The starting design is a 123-residue nanobody, and it has no well-defined position on its target, an S1-like domain-containing protein from Verrucomicrobiales. Every structure and binding outcome here comes from prediction, and none is measured. Residues are numbered sequentially along each chain shown, not by an antibody scheme.

Target, possibly one domain of the protein: MPKKSSISESDQIIGKAIIIEQLTESIVRASLPNGKIIHAHLPLKIKDKTTLTIGECILVRMNPYDFSRGRIIIDE

Starting design and first parent: QVQLQESGGGLVQAGSSLRLACAATGSLSDFLRLGWYRQAPGKQRGMVAIIVSESITLYADSVKGRFTISRDNAKNTVYLQMNSLKPEDTATYYCHAREYRLDGYTLSSIDYWGQGTQVTVSS

The predicted pose of the binder on its target:
């Protein structure tokens, strides 16, 4: 049986989130549907991207053991 | 089922502009990544620009500053404004859509491709 401490891509959680604040060039705060606030980051390959809009809905990939952080799904 | 139809290609002189359009028809989810890819003879198909949601965009380094992707969600149409065209931009340009489907915690995607439109830039 699989170990709970071992995380694969199939174990990650995908959620919808709304951008509420841009913190850096690559990190935003976003709100999940239940109101939880997460820190979401842009993938490194779009690090020169600067066009993020407050109120925009995005898909984020999250570790089920750390819901405070997520990766914004852009090119997957 | 989604269908993509490109238009706007042609033969132009270097330094000219072209605007490509791609109309998406069929049942579409709210999470649709749209984009443009291109393939020159003897090369693999490569990303030119993608647009996610309303404003998040990504460009290939070779076109950044010259090309602009935009979308009109009311018409389900994506555009590629191509300025300052160069001979190395010569390629077949393909519209691409990736439809994301979220089922519980599982993300899947379906890719749709247009038939392609030729852009030829003469020196």
């Amino acid at each position: 049986m699989p170990k709970k401490s071992s995380i694969s891509e199939s174990d990650q959680i995908i959620g919808k989130a709304i951008i509420i604040e841009q913190l850096t060039e690559s990190i935003v705060r976003a709100s999940l549907p239940n109101g939880k606030i997460i820190h979401a980051h842009l993938p490194l390959k779009i690090k020169d991207k600067t066009t993020l809009t407050i109120g925009e809905c995005i898909l984020v990939r999250m570790n089920p053991y750390d819901f405070s952080r997520g990766r914004i799904i852009i090119d997957e | 089922q989604v269908q993509l139809q490109e238009s706007g290609g042609g033969l132009v002189q270097a330094g000219s502009s072209l605007r490509l359009a791609c109309a998406a028809t069929g049942s579409l989810s709210d999470f649709l990544r749209l984009g443009w890819y291109r393939q020159a003879p003897g090369k693999q198909r490569g990303m030119v620009a993608i647009i996610v949601s309303e404003s998040i965009t990504l460009y290939a380094d070779s076109v950044k500053g010259r090309f602009t992707i935009s979308r009109d969600n009311a018409k389900n149409t994506v555009y590629l404004q191509m300025n300052s065209l160069k001979p190395e931009d010569t390629a077949t340009y393909y519209c691409h859509a990736r439809e994301y489907r979220l089922d519980g915690y599982t993300l899947s995607s379906i890719d749709y491709w247009g038939q392609g439109t030729q852009v030829t830039v003469s020196s």

With Thr57 to Tyr in CDR2, the binder is predicted to bind the target less avidly. Neither version settles into a reliable pose, so no contact explains the cost of the larger, aromatic side chain. Thr57 stays.

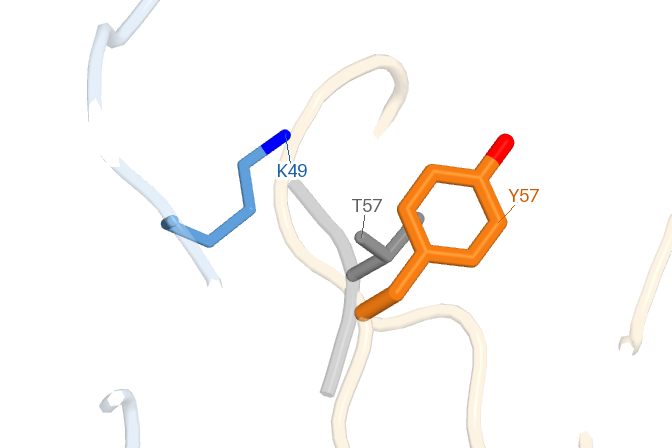
Thr57 to Tyr near target Lys49, with the old side chain in gray, the new one in orange and the target in blue. Each close-up shows one of several predicted models, with close polar atoms joined by dashes; only those that persist from model to model count as bonds in the text.

The computed annotation for Glu54 to Ala in CDR2 with Tyr100 to Leu in CDR3 is affinity-reducing. The pair removes a negative charge and an aromatic ring, and the binder still has no clear placement. The two effects cannot be separated, and the parent is unchanged.

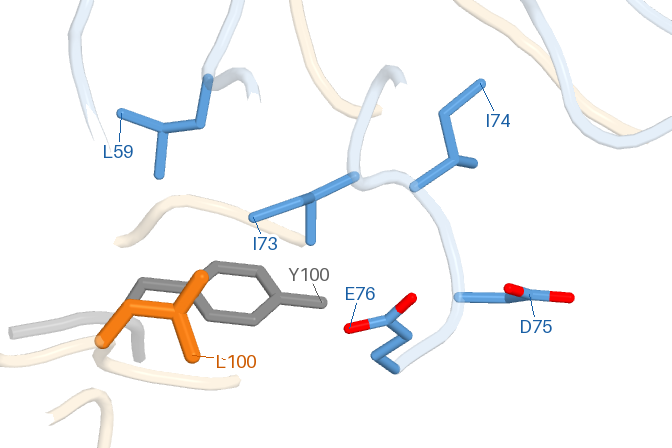
Tyr100 to Leu, with target Leu59 and Ile73 through Glu76.

With Arg33 to Lys in place in CDR1, the modelled binder appears to underperform the parent. Lysine keeps the charge but offers fewer hydrogen-bond donors. Without a dependable pose for either version, that difference cannot be tied to the target. Arg33 is retained.

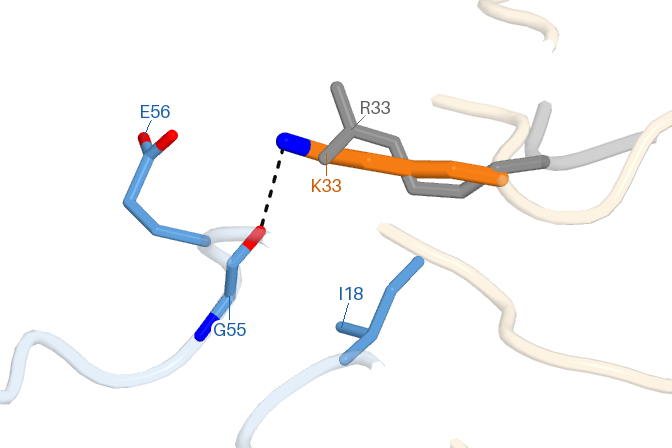
Arg33 to Lys, with the old binder laid onto the new pose beside target Ile18, Gly55 and Glu56.

According to the prediction, the design combining Glu54 to Gln, Tyr100 to Phe and Leu102 to Ile binds better than the parent. A defined pose now emerges. In CDR2, the backbone of Gln54 hydrogen-bonds to target Glu56. In CDR3, Phe100 rests against target Leu59, and Ile102 against target Ile14 and Gly15. Removing a charge near a target glutamate and a hydroxyl near a leucine may both help, though no substitution is isolated. All three pass into the new parent.

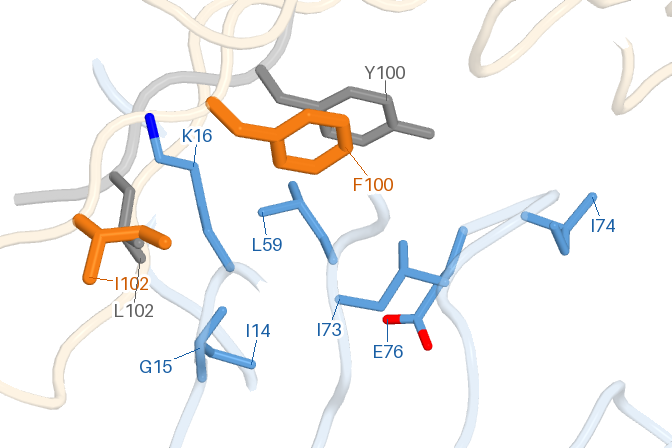
Tyr100 to Phe and Leu102 to Ile, with target residues including Ile14, Gly15, Leu59 and Ile73.

If Asp103 to Phe is tested, it is expected to come out ahead of the parent. Neither side chain at this CDR3 position holds a steady contact with the target, but binder Arg98 now lies against target Glu76. The benefit may be indirect, through loop shape or through less negative charge facing acidic target residues. Phe103 is carried forward.

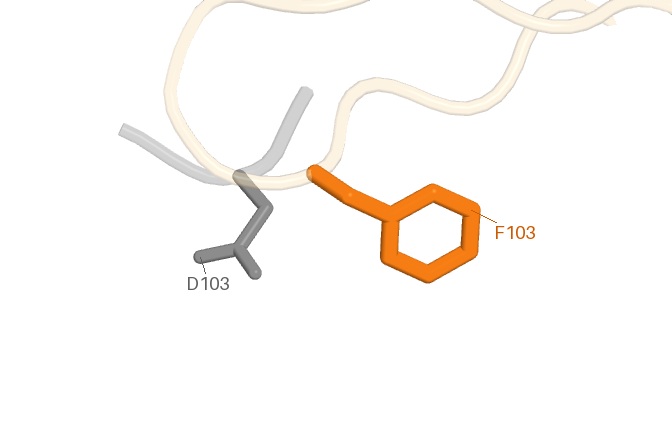
Asp103 to Phe, with no target residue close enough to draw.

With Arg98 to His, Phe100 to Met and Tyr105 to Val, the binder is predicted to bind far less avidly. In the parent, Arg98 hydrogen-bonds to the backbone of target Glu76, Phe100 covers target Leu59 and Ile73, and Tyr105 meets target Ile13 while pairing backbones with target Ile14. The variant has no reliable pose. These CDR3 contacts probably matter collectively, but their separate shares are unknown. The parent stands.

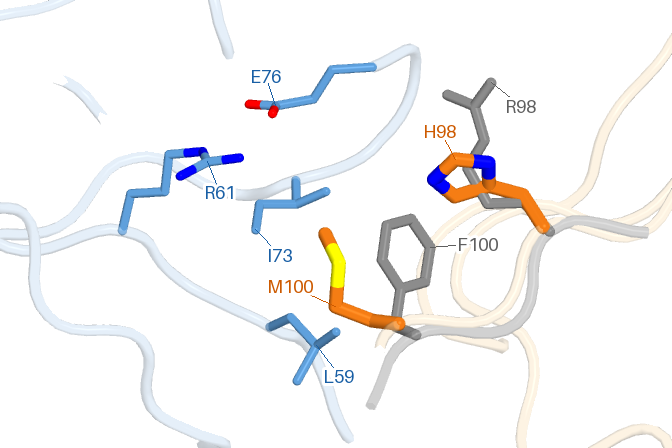
Phe100 to Met and Arg98 to His, laid onto the parent's pose with target Leu59, Arg61, Ile73 and Glu76.

Tyr105 to Leu, on its own, is annotated in the prediction as affinity-reducing. Leucine still reaches target Ile13, but the backbone hydrogen bond with target Ile14 disappears, as does a salt bridge from binder Asp30 to target Lys16. The flat ring may position the loop better than a branched aliphatic side chain does. Tyr105 is kept.

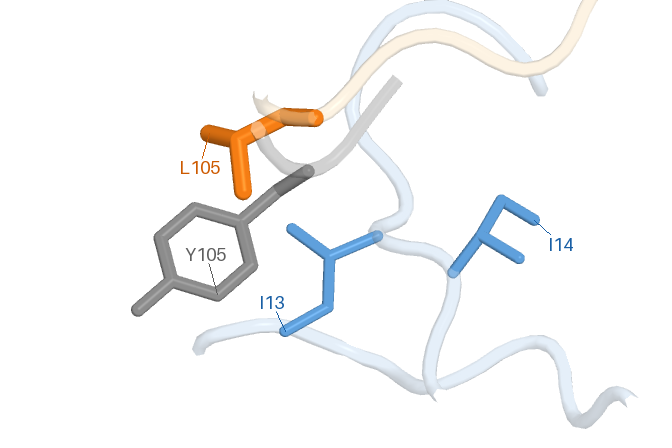
Tyr105 to Leu beside target Ile13 and Ile14.

With Thr57 to Ser in place, the modelled binder appears to fall far short of the parent. Thr57 only grazes target Lys49 and Thr50, yet removing its methyl group leaves no settled pose. The contacts do not explain so large a loss. Since tyrosine also fares worse here, the beta-branched threonine may support the binder's own local shape, and it remains.

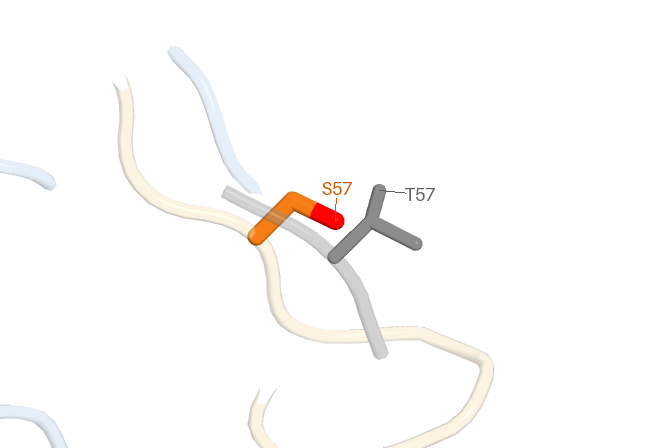
Thr57 to Ser, with no target residue within drawing range.

According to the prediction, the Val52 to Pro variant binds far worse than the parent. Val52 in CDR2 makes a hydrophobic contact with target Ile74, whereas the proline version cannot be placed with confidence. Proline removes a backbone NH and restricts the chain, which could distort CDR2 as well as disturb that contact. The substitution is dropped.

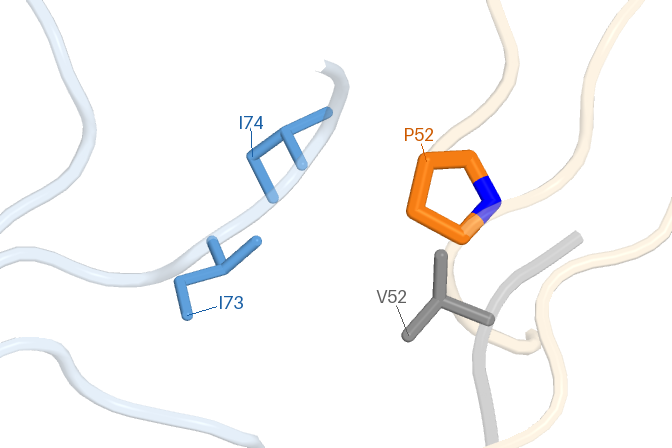
Val52 to Pro near target Ile73 and Ile74.

If Glu99 to Asp and Gly104 to Gln are tested together, the prediction is that they should come out ahead of the parent. Neither CDR3 position steadily touches the target before or after, so contacts offer no explanation. A shorter acid and the loss of a flexible glycine might favor a useful loop conformation. This design becomes the parent.

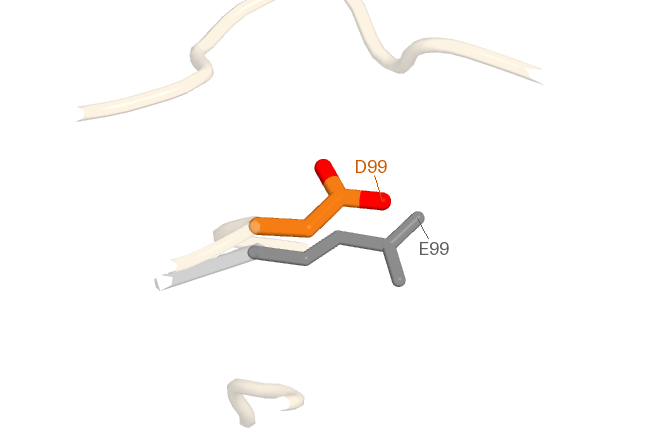
Glu99 to Asp, with no target residue near enough to show.

With Ile50 to Thr and Ser55 to Glu, the binder is expected to bind much less avidly. Binder Ile50 sits against target Ile74 and Asp75 in the parent, and Ser55 hydrogen-bonds to target Thr53 and Glu56. The variant adopts a different pose in which neither new residue holds a contact. Lost hydrophobic surface and repulsion from target Glu56 are both plausible causes. Neither substitution is kept.

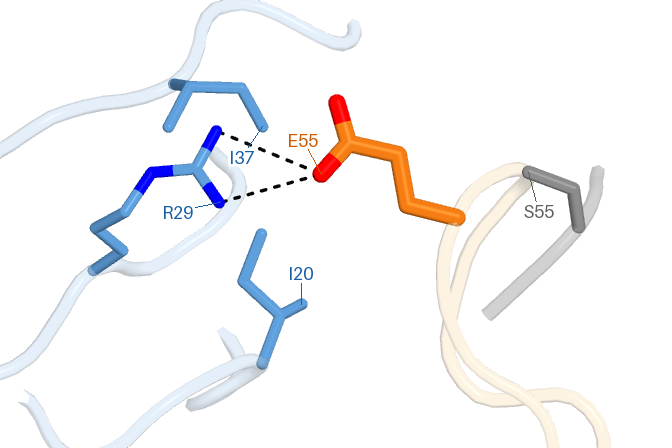
Ser55 to Glu, with the old binder laid onto the new pose near target Ile20, Arg29 and Ile37.

For Phe31 to Ile in CDR1, the computed annotation is affinity-enhancing. Phe31 lies across target Cys57, Ile58 and Leu59, while isoleucine makes no lasting contact. In exchange, binder Leu32 reaches target Cys57 and Leu59, and binder Ser53 closes against target Glu56. The salt bridge from binder Asp30 to target Lys16 is lost, along with the contact of binder Phe100 with target Ile73. Removing the bulky ring may let its neighbors seat more closely. Ile31 joins the parent.

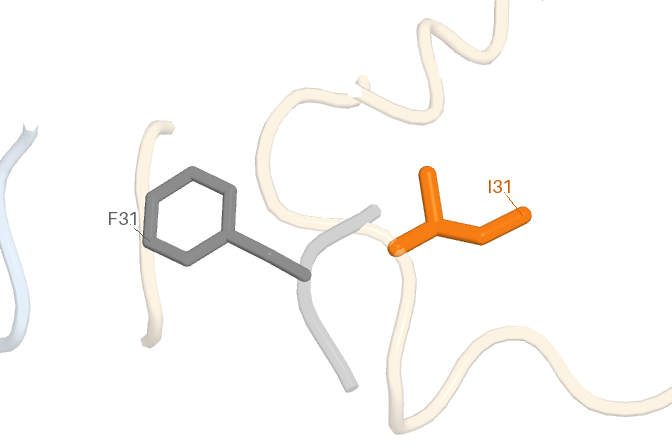
Phe31 to Ile, with the old binder laid onto the new pose and no target residue close enough to draw.

With Gln54 to Asn and Leu107 to Lys in place, the modelled binder appears to outbind the parent. Position 54 keeps its backbone hydrogen bond to target Glu56, while position 107 moves from target Ile14 to the more polar Ser10. The pose shifts: binder Phe100 gains target Ile14 and Ile73, and binder Phe103 pairs backbones with target Ile14. The leucine's departure may free Ile14 for the rest of CDR3, although neither substitution is tested alone. Both are carried forward.

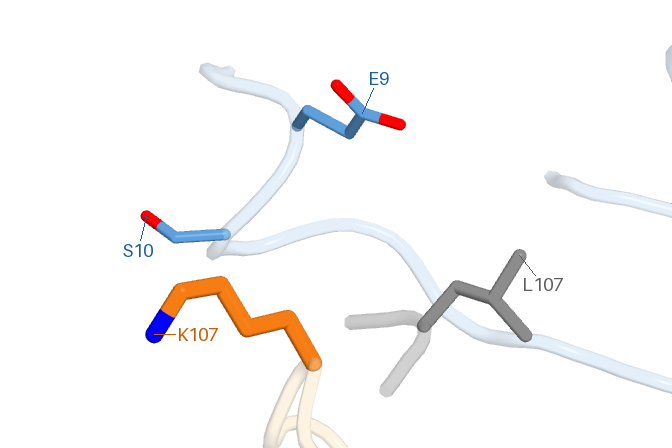
Leu107 to Lys, with the old binder laid onto the new pose beside target Glu9 and Ser10.

According to the prediction, the Arg33 to Leu variant binds far worse than the parent. Arginine hydrogen-bonds to the backbone of target Ile74 and Glu76. A leucine side chain cannot do so, and it ends up against target Gly55 in a different pose. Together with the earlier lysine result, this suggests that arginine's reach and multiple donors matter. Arg33 stays.

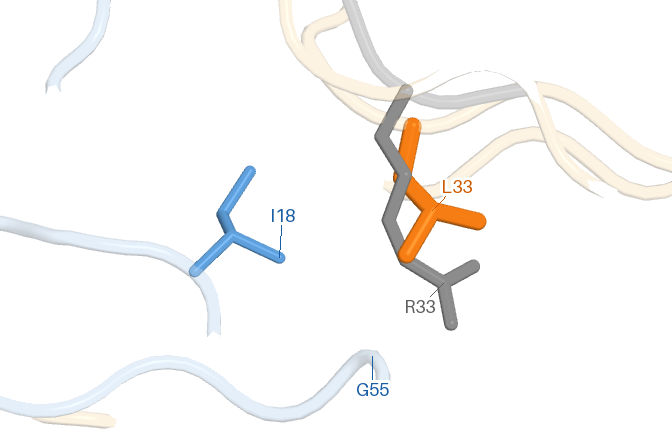
Arg33 to Leu, with the old binder laid onto the new pose near target Ile18 and Gly55.

If Leu58 to Asn is tested, it is predicted to finish far behind the parent. Leu58 in CDR2 nestles among target Ile46, Lys49, Ile74 and Asp75, and with asparagine the binder loses its defined placement. A polar amide of similar size is probably a poor partner for the two isoleucines and the aliphatic stem of the lysine. Leu58 is retained.

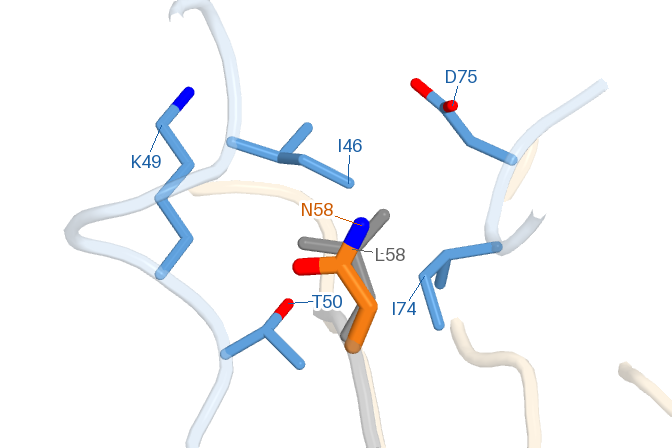
Leu58 to Asn, laid onto the parent's pose among target Ile46, Lys49, Thr50, Ile74 and Asp75.

With Ile31 to Phe and Arg101 to Asn, the binder is computed to bind much less avidly. The restored ring touches target Lys16 and Leu59, but binder Leu32 loses target Cys57 and Leu59, and binder Ile50 loses target Ile74. Position 101 only brushes target Ile14 either way. Crowding by phenylalanine would fit the earlier result at position 31, though an effect of Asn101 cannot be excluded. The parent is unchanged.

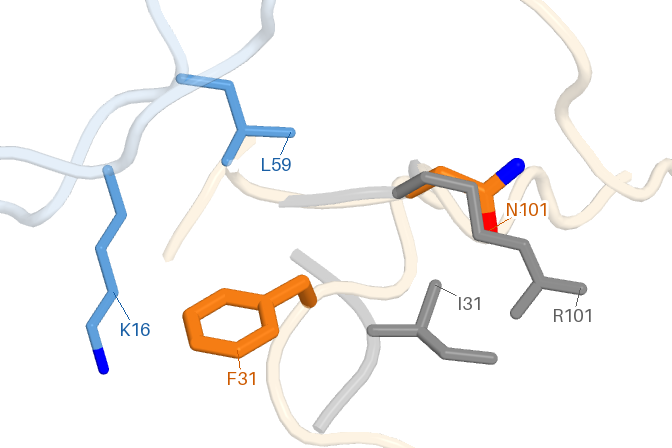
Ile31 to Phe and Arg101 to Asn, with target Lys16 and Leu59.

The predicted annotation for Val52 to Asp is strongly affinity-reducing. Valine's contact with target Ile74 gives way to a complex with no dependable pose. Burying a carboxylate against isoleucine is likely to be costly, and the proline result suggests that nonpolar character alone is not enough here. Val52 remains.

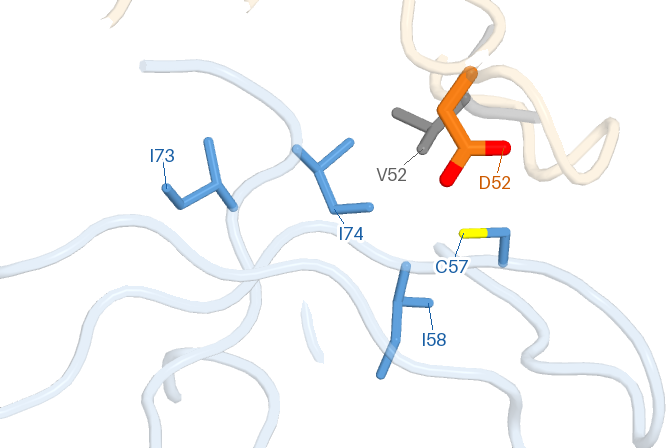
Val52 to Asp, laid onto the parent's pose with target Cys57, Ile58, Ile73 and Ile74.

With Asn54 to Gln, Leu58 to Glu and Lys107 to Leu in place, the modelled binder appears to underperform the parent by a wide margin. In a different pose, position 54 loses its bond to target Glu56, position 58 leaves its hydrophobic patch for target Ile54, and position 107 trades target Ser10 for Cys57 and Ile58. Two substitutions restore residues from earlier parents, so the charge at binder position 58 is the likeliest cause, though it is not isolated. None is adopted.

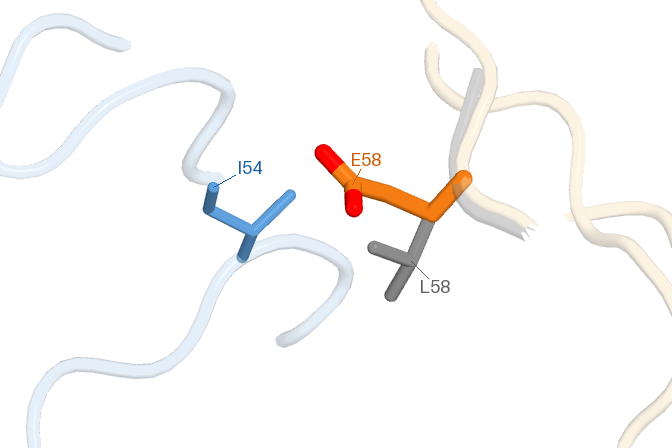
Leu58 to Glu, with the old binder laid onto the new pose beside target Ile54.

According to the prediction, the design with Ser53 to Tyr and Tyr105 to Phe binds far worse than the parent. Ser53 hydrogen-bonds to target Glu56 and the backbone of Cys57, whereas tyrosine spreads over target Cys57, Ile58 and Leu59. Binder Asn54 and Ser55 lose their backbone bonds to target Glu56, and binder Leu32 loses target Cys57. Phe105 preserves the contacts with target Ile13 and Pro64, which points to bulk at position 53 without proving it. The parent stands.

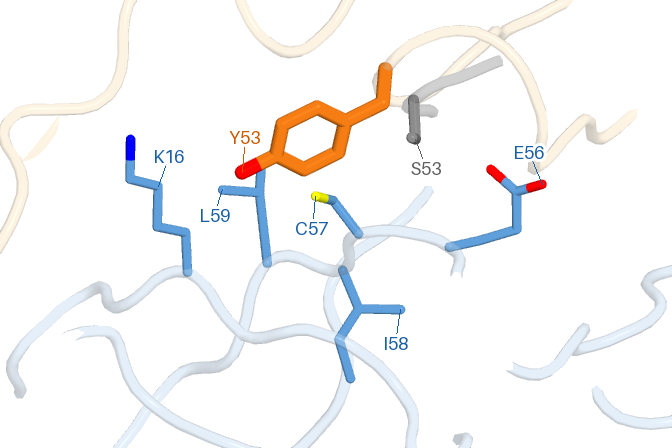
Ser53 to Tyr, with target Lys16 and Glu56 through Leu59.

The best design overall is the parent established by Gln54 to Asn and Leu107 to Lys, and it is predicted to bind far better than the start, with a confidently modelled interface. It differs from the start by Phe31 to Ile, Glu54 to Asn, Glu99 to Asp, Tyr100 to Phe, Leu102 to Ile, Asp103 to Phe, Gly104 to Gln and Leu107 to Lys.

Final design: QVQLQESGGGLVQAGSSLRLACAATGSLSDILRLGWYRQAPGKQRGMVAIIVSNSITLYADSVKGRFTISRDNAKNTVYLQMNSLKPEDTATYYCHARDFRIFQYTKSSIDYWGQGTQVTVSS

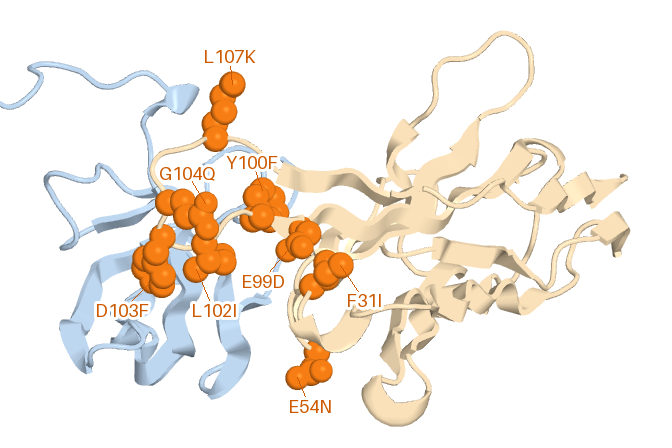
The whole final complex, with the target in pale blue, the binder in pale orange and the side chains that differ from the start as orange spheres.

Against this target, the predictions favor hydrophobic contacts from all three loops, supported by hydrogen bonds. Aliphatic side chains at binder positions 50, 52 and 58 gather around target Ile74, while binder Arg33 and Arg98 donate hydrogen bonds to the target's C-terminal backbone. Small polar residues at binder positions 53 to 55 hold target Glu56, and framework Asp61 forms a salt bridge with target Lys49. In CDR3, Phe100, Ile102, Phe103 and Tyr105 supply aromatic and aliphatic surface to target Ile13 through Gly15, Leu59, Met62, Pro64 and Ile73, with binder Lys107 beside target Ser10. In CDR1, isoleucine is favored over phenylalanine at position 31, apparently leaving room for binder Leu32.

The predictions disfavor proline or aspartate at binder position 52, polar residues at 58, an aliphatic side chain at 105, and the replacements tried for Arg33 and Thr57. On the less direct evidence of combined substitutions, they also argue against a bulky ring at 53 and a negative charge facing target Glu56.